Q: A phenylalanine sits in a loop near the end of this target, a 2Fe-2S ferredoxin from Cytophagales.

The target sequence: MPRILIRNLNDKVVTAKDNSTSILNIIHESGIDWMHACGAKGRCTSCKMIVHEGLDKMGEDSEAEKRFRAMGRLKDNQRLACQNQLTADLEVSVAEENKFPHMNYSE

The starting minibinder: SFFKEFEKKEKELAGELGKKARKEFLEDAKDMRNFLKSLPAPYYKEIVKMMRNKVDEIVESFDELSDKEKKEVKKQFDKLFDFLLKLLQ

A model of the two together, with the target as the first chain:
């Protein structure tokens, strides 16, 4: 099963138990809080990941990602966790504006 | 009781909106309420401030609403968040 390394959560590694679900669900099932203000419906970018490694192995943008890129709200190295499945190993970071006050980030 | 007041206020504010705008407001408010329920209560004040910062992006994604309707929904979300932050003082 592919895995996610979250750099600014002290290199926390999350391994998928089921790769038929979204990256967001995989993160949540591991007990990690991740921002998703729109309910994971692709109506905002709050579930975005900054992708450091594995970006080239992710699939094409979803319709939501295309729209937010066109609006200038999603950068080239960012993907929405709620709109993508985990198909290869990724290394990601939580965006500064999405860091929760109850969690201890390494950066 | 916080979430009961949240839901009561969202319904009150929704009643001032037209049918399409009300539907979108209620759906997003419900999503925000359910998201907040999943998080630790001592941090709600700061988390609600974070969620408030996402409202414009969410409302601008509503392709079926006119610019006027979007402004009305943003206004109602602003009132909702003012209310929530008063409860969380």
């Amino acid at each position: 099963m592919p895995r996610i390394l979250i750099r600014n959560l002290n290199d926390k590694v999350v391994t998928a138990k089921d790769n038929s679900t979204s990256i967001l669900n995989i993160i949540h099932e591991s007990g990690i809080d991740w921002m998703h203000a729109c309910g994971a419906k692709g109506r905002c970018t709050s579930c975005k990941m900054i992708v450091h490694e594995g970006l080239d192995k992710m699939g094409e943008d979803s319709e939501a990602e295309k729209r937010f890129r066109a609006m200038g709200r999603l950068k080239d190295n960012q993907r929405l966790a709620c709109q993508n499945q985990l198909t290869a190993d990724l290394e990601v970071s939580v965006a500064e504006e999405n860091k929760f006050p109850h969690m201890n980030y390494s950066e | 009781s916080f979430f009961k007041e949240f839901e009561k206020k969202e319904k009150e504010l929704a009643g001032e909106l037209g049918k399409k705008a009300r539907k979108e407001f209620l759906e997003d408010a419900k999503d925000m309420r359910n998201f907040l329920k999943s998080l630790p209560a001592p941090y709600y004040k700061e988390i609600v401030k974070m969620m408030r910062n996402k409202v414009d992006e969410i409302v601008e994604s509503f392709d079926e609403l006119s610019d006027k309707e979007k402004k009305e929904v943003k206004k109602q979300f602003d009132k909702l968040f003012d209310f929530l932050l008063k409860l969380l003082q």

How does the binder meet that ring and its surroundings?

A: Every structure and binding effect here is a model's prediction, with no assay behind it. The ring is target Phe100, touched by binder Phe35, Leu39, Ile47 and Met50. The binder's second and third helices also cover the target's cysteine-bearing loop, from Met35 to Ser46.

Q: Might the P40S variant be expected to bind more poorly?

A: No, predicted binding is similar, so the starting design remains the current lead. In the loop between those helices, proline rests against target His102. Serine instead hydrogen-bonds to target Asp33 while binder Ala41 takes over at His102, apparently an even trade.

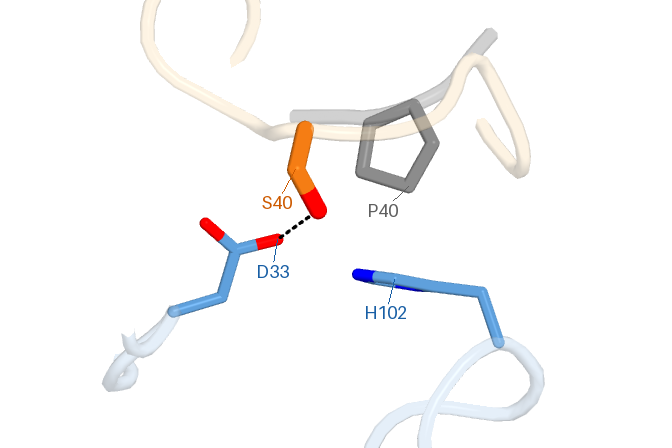
P40S near target Asp33 and His102, with the old binder laid onto the new pose, the old side chain gray, the new one orange and target residues blue. Here and below, any dashes link polar atoms that lie close in one sampled model; the description keeps to bonds found in a majority of the models.

Q: Any binding benefit from L39F?

A: None; it is a large predicted liability. This loop leucine touches target Asp33 and Phe100. Phenylalanine also reaches target His102, but binder Pro40 loses that residue and binder Ile47 loses target Pro101. The ring probably crowds its neighbours.

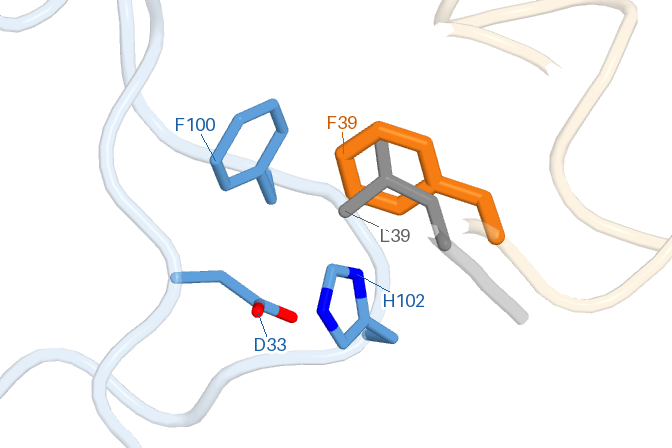
L39F beside target Asp33, Phe100 and His102.

Q: Where does L39I fall: stronger binder, weaker binder or no change?

A: Weaker, by prediction. Isoleucine keeps target Phe100 but gives up Asp33, and binder Met50 slips off Phe100. Branching nearer the backbone seems to fit less well than leucine's shape.

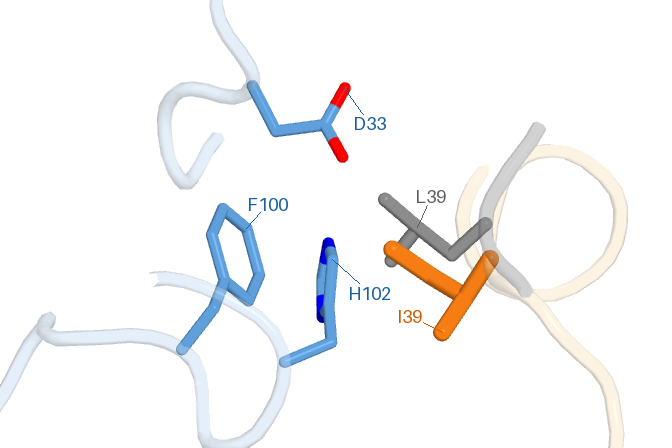
L39I beside target Asp33, Phe100 and His102.

Q: Is it true, as my colleague thinks, that D28Y binds more poorly than the current lead?

A: Yes, poorer binding is predicted. On the second helix, aspartate forms a salt bridge with target Arg43. Tyrosine exchanges that for a hydrogen bond to the target's Ala37 backbone and contact with Cys38, while binder Met50 loses target Phe100. Its bulk may unsettle the fit.

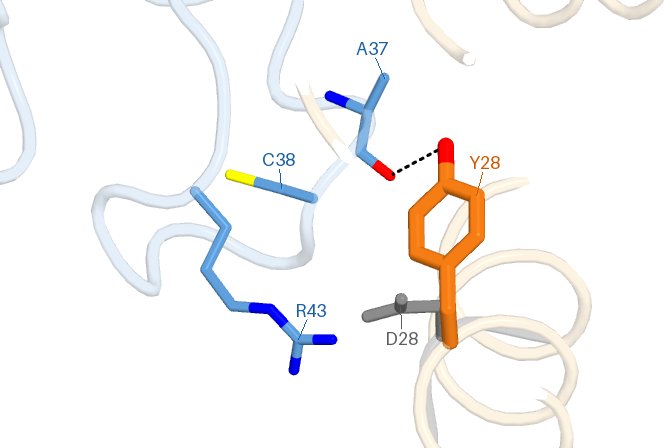
D28Y with target Ala37, Cys38 and Arg43.

Q: Might E57D be expected to weaken binding?

A: No, binding should be similar, and the lead keeps glutamate. From the third helix, the shorter acid still hydrogen-bonds to target Thr45, pairs with Arg73 and touches Cys44 and Phe68. That seems sufficient, although the bond to Thr45's backbone goes.

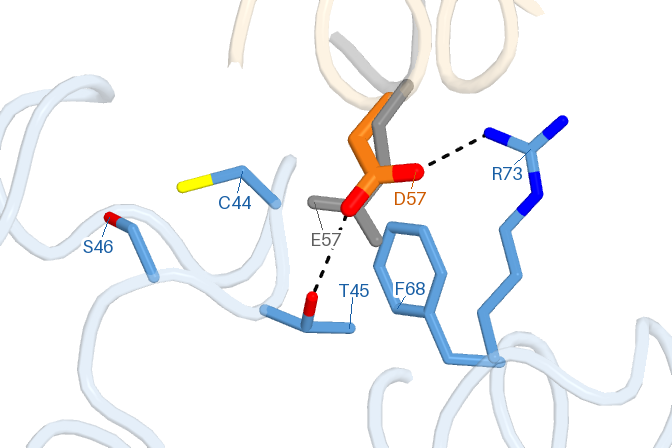
E57D among target Cys44, Thr45, Phe68 and Arg73.

Q: Any benefit from D28Q/N53R?

A: Yes, a predicted benefit, and this variant becomes the current lead. Glutamine trades the salt bridge with target Arg43 for a hydrogen bond to Ala37's backbone and contact with Cys38, as tyrosine does but with less bulk. On the third helix, Arg53 just grazes target Glu97, where asparagine has no lasting partner. Neither swap can be credited alone.

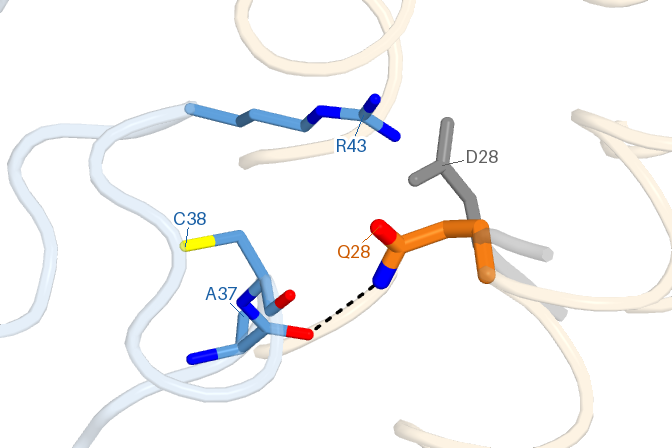
D28Q with target Ala37, Cys38 and Arg43.

Q: How would you sort F35L: stronger, weaker or unchanged?

A: Stronger in the prediction, so it is carried forward. On the second helix, leucine keeps phenylalanine's contacts with target Met35 and His36 but no longer reaches Phe100. The contacts do not readily explain the gain; a smaller hydrophobic side chain may settle more easily.

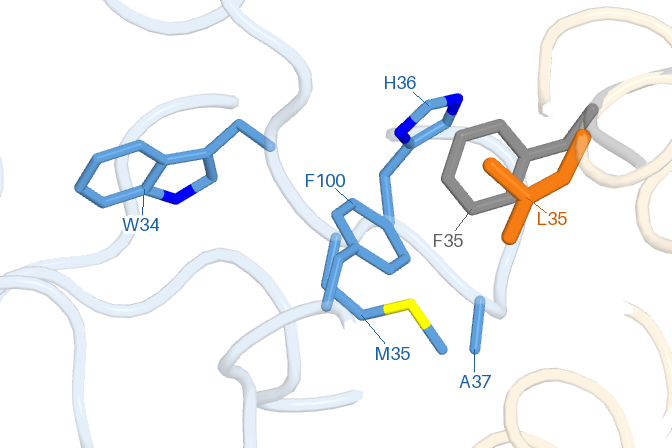
F35L near target Met35, His36 and Phe100.

Q: My colleague thinks Q28N/Y43Q binds more poorly than the current lead. Do you agree?

A: Yes, it is expected to, and both swaps are dropped. Asn28 keeps the bond to target Ala37, and Gln43 in the binder's loop touches target Pro101 and His102, as tyrosine does. Elsewhere, binder Glu46 loses target Pro101 and binder Glu57 loses target Phe68. Packing may loosen, but neither swap is isolated.

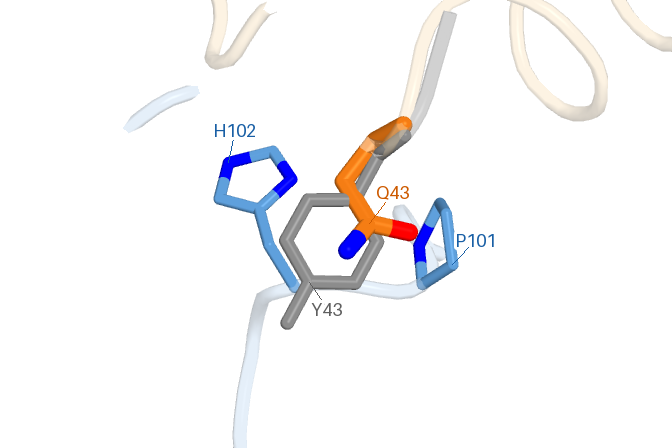
Y43Q against target Pro101 and His102.

Q: Might L39F be expected to weaken binding in the current lead?

A: Yes, far poorer binding is expected, so leucine stays. Again the ring adds target His102 while binder Pro40 loses it and binder Ile47 leaves target Pro101. The repeat supports the crowding explanation.

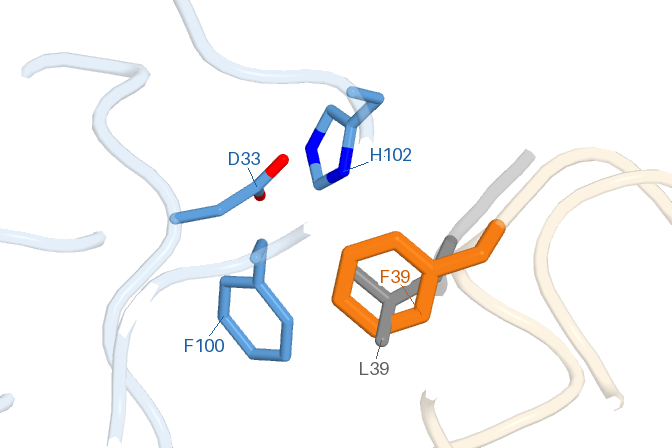
L39F with target Asp33, Phe100 and His102.

Q: Does P40A/M50F bring any benefit?

A: None; the pair is a predicted liability. Alanine gives up proline's contact with target His102. On the third helix, Phe50 retains methionine's contacts with target Met35 and Asn98 but exchanges Phe100 for Ser46. Either swap could loosen the hold on the target's Phe100 loop.

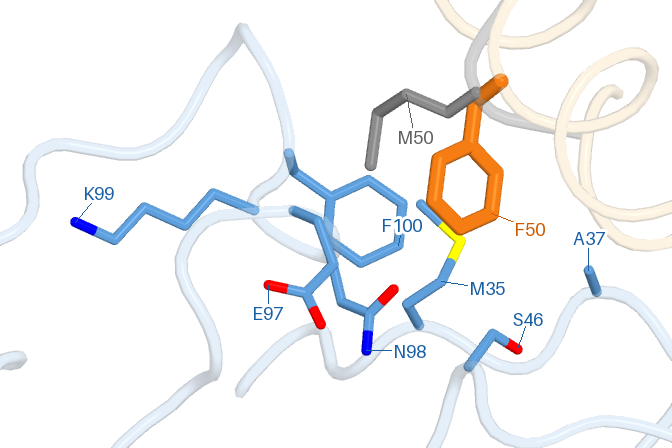
M50F among target Met35, Ser46, Asn98 and Phe100.

Q: Which bin does I58E belong in: stronger, weaker or no change?

A: Weaker, as modelled. This third-helix isoleucine lies against target Ala37, Cys38 and Cys44, and glutamate keeps only Cys44. A charge is probably costly to bury there, despite new salt bridges from binder Glu27.

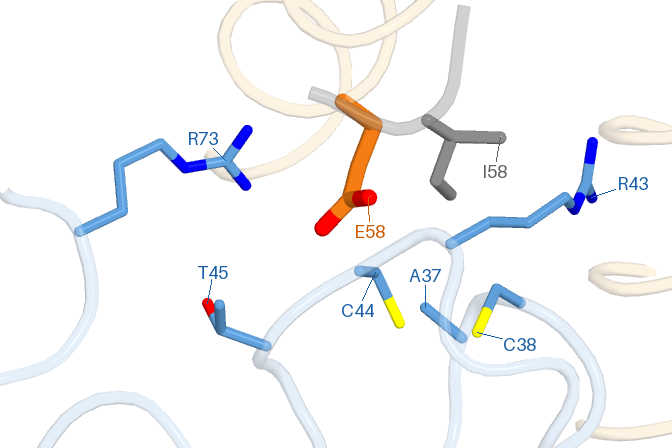
I58E beside target Ala37, Cys38 and Cys44.

Q: Is my colleague justified in thinking E46D/E60D binds more poorly?

A: No, computed binding is comparable, and the lead is unchanged. Both acids sit on the third helix. Asp46 still touches target Pro101, and Asp60 loses only a glancing contact with target Arg67, so their length appears to matter little.

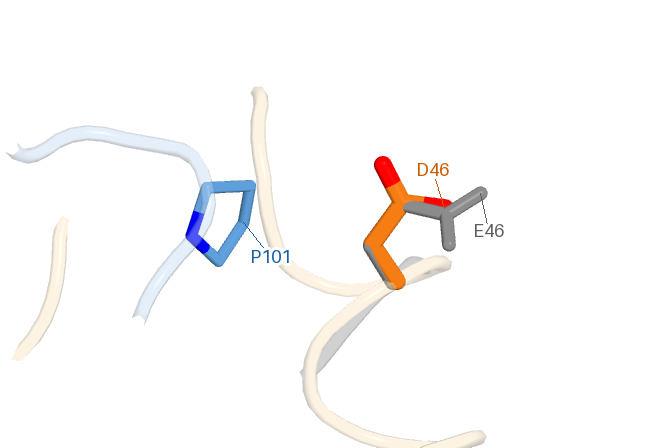
E46D next to target Pro101.

Q: Might the K54Y variant be expected to bind more poorly?

A: No, it is predicted to bind better and becomes the current lead. On the third helix, tyrosine keeps lysine's contacts with target Ala37 and Ser46, adds Thr45 and hydrogen-bonds to Asn98. Binder Arg53 also bonds to the backbone of target Glu97. A rigid ring with a polar tip seems suited to bridging these target loops.

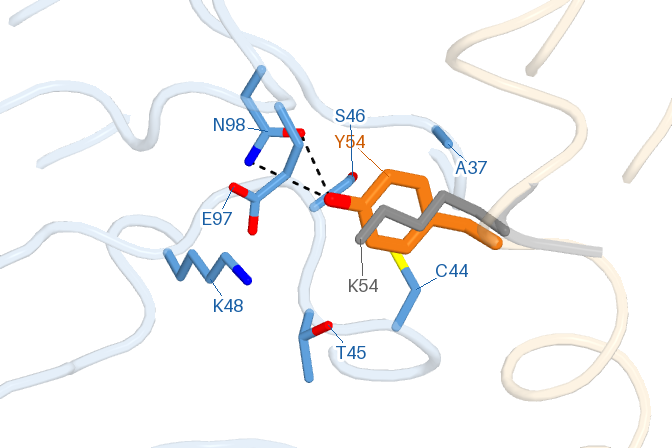
K54Y among target Ala37, Thr45, Ser46 and Asn98.

Q: Any binding benefit from M51D?

A: Neither benefit nor harm is predicted, so methionine stays. Either side chain touches target Met35 from the third helix, suggesting that this contact depends little on hydrophobic character.

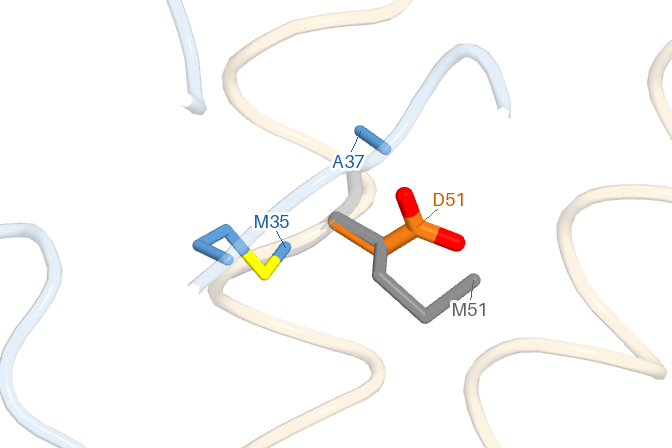
M51D near target Met35 and Ala37.

Q: Is S38R a stronger binder, a weaker one or no change?

A: No change is expected, and the swap is not kept. Serine on the second helix only skims target Asp33. Arginine lies against target His28 and hydrogen-bonds to it, but restraining a long, flexible side chain may cancel the gain.

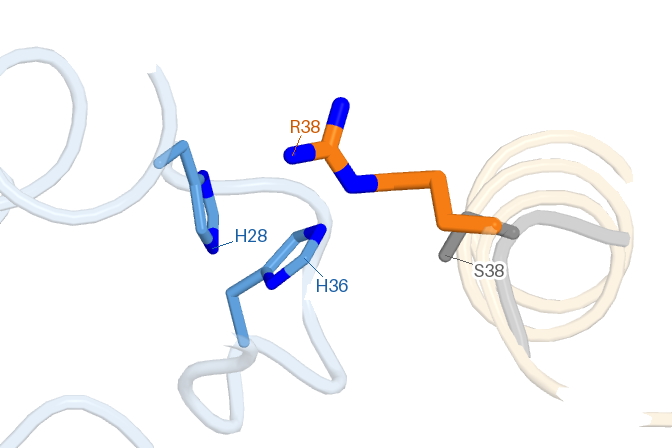
S38R near target His28 and His36.

Q: My colleague thinks E57K/F62L binds more poorly than the current lead. What is your opinion?

A: The prediction agrees, and the lead stays as it is. Lys57 still touches target Arg73 but loses glutamate's salt bridge to it, the hydrogen bonds to Thr45 and the packing against Cys44 and Phe68. In a binder loop, Leu62 touches target Arg43 as phenylalanine does. Charge reversal is a plausible cause, though the swaps are not separated.

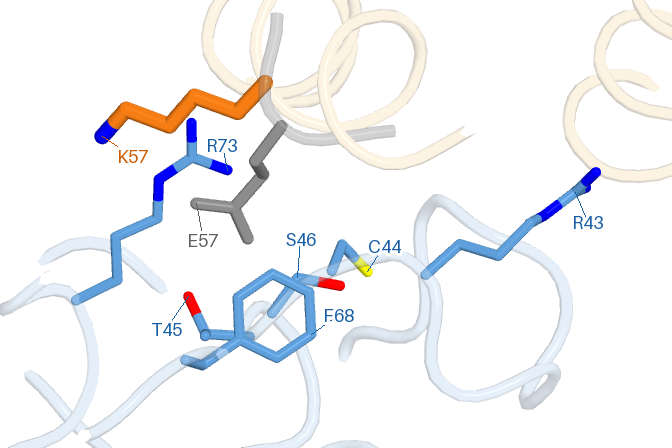
E57K among target Cys44, Thr45, Phe68 and Arg73.

Q: Which design is best overall?

A: The one carrying D28Q/F35L/N53R/K54Y, with a confidently modelled interface and far better predicted binding than the start.

Its sequence: SFFKEFEKKEKELAGELGKKARKEFLEQAKDMRNLLKSLPAPYYKEIVKMMRRYVDEIVESFDELSDKEKKEVKKQFDKLFDFLLKLLQ

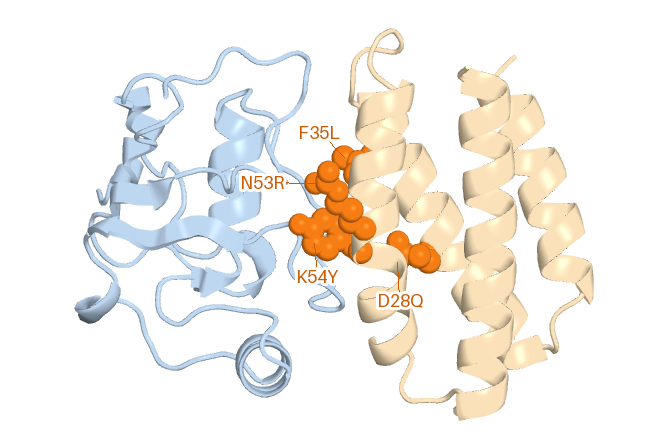
The whole final complex, with the target pale blue, the binder pale orange and side chains that differ from the start as orange spheres.

Q: What does this target want from a binder?

A: Around target Met35 and Phe100, the predictions favor closely fitted hydrophobic side chains: leucine at binder positions 35 and 39, supported by Ile47 and Met50. Along the cysteine-bearing loop, they favor tyrosine at binder position 54, nonpolar isoleucine at 58, and an acid of either length at 57 facing target Thr45 and Arg73. Binder Gln28 and Arg53 are favored as a pair.

They argue against phenylalanine or isoleucine at binder position 39, tyrosine at 28 and glutamate at 58, and against the combinations Q28N/Y43Q, P40A/M50F and E57K/F62L.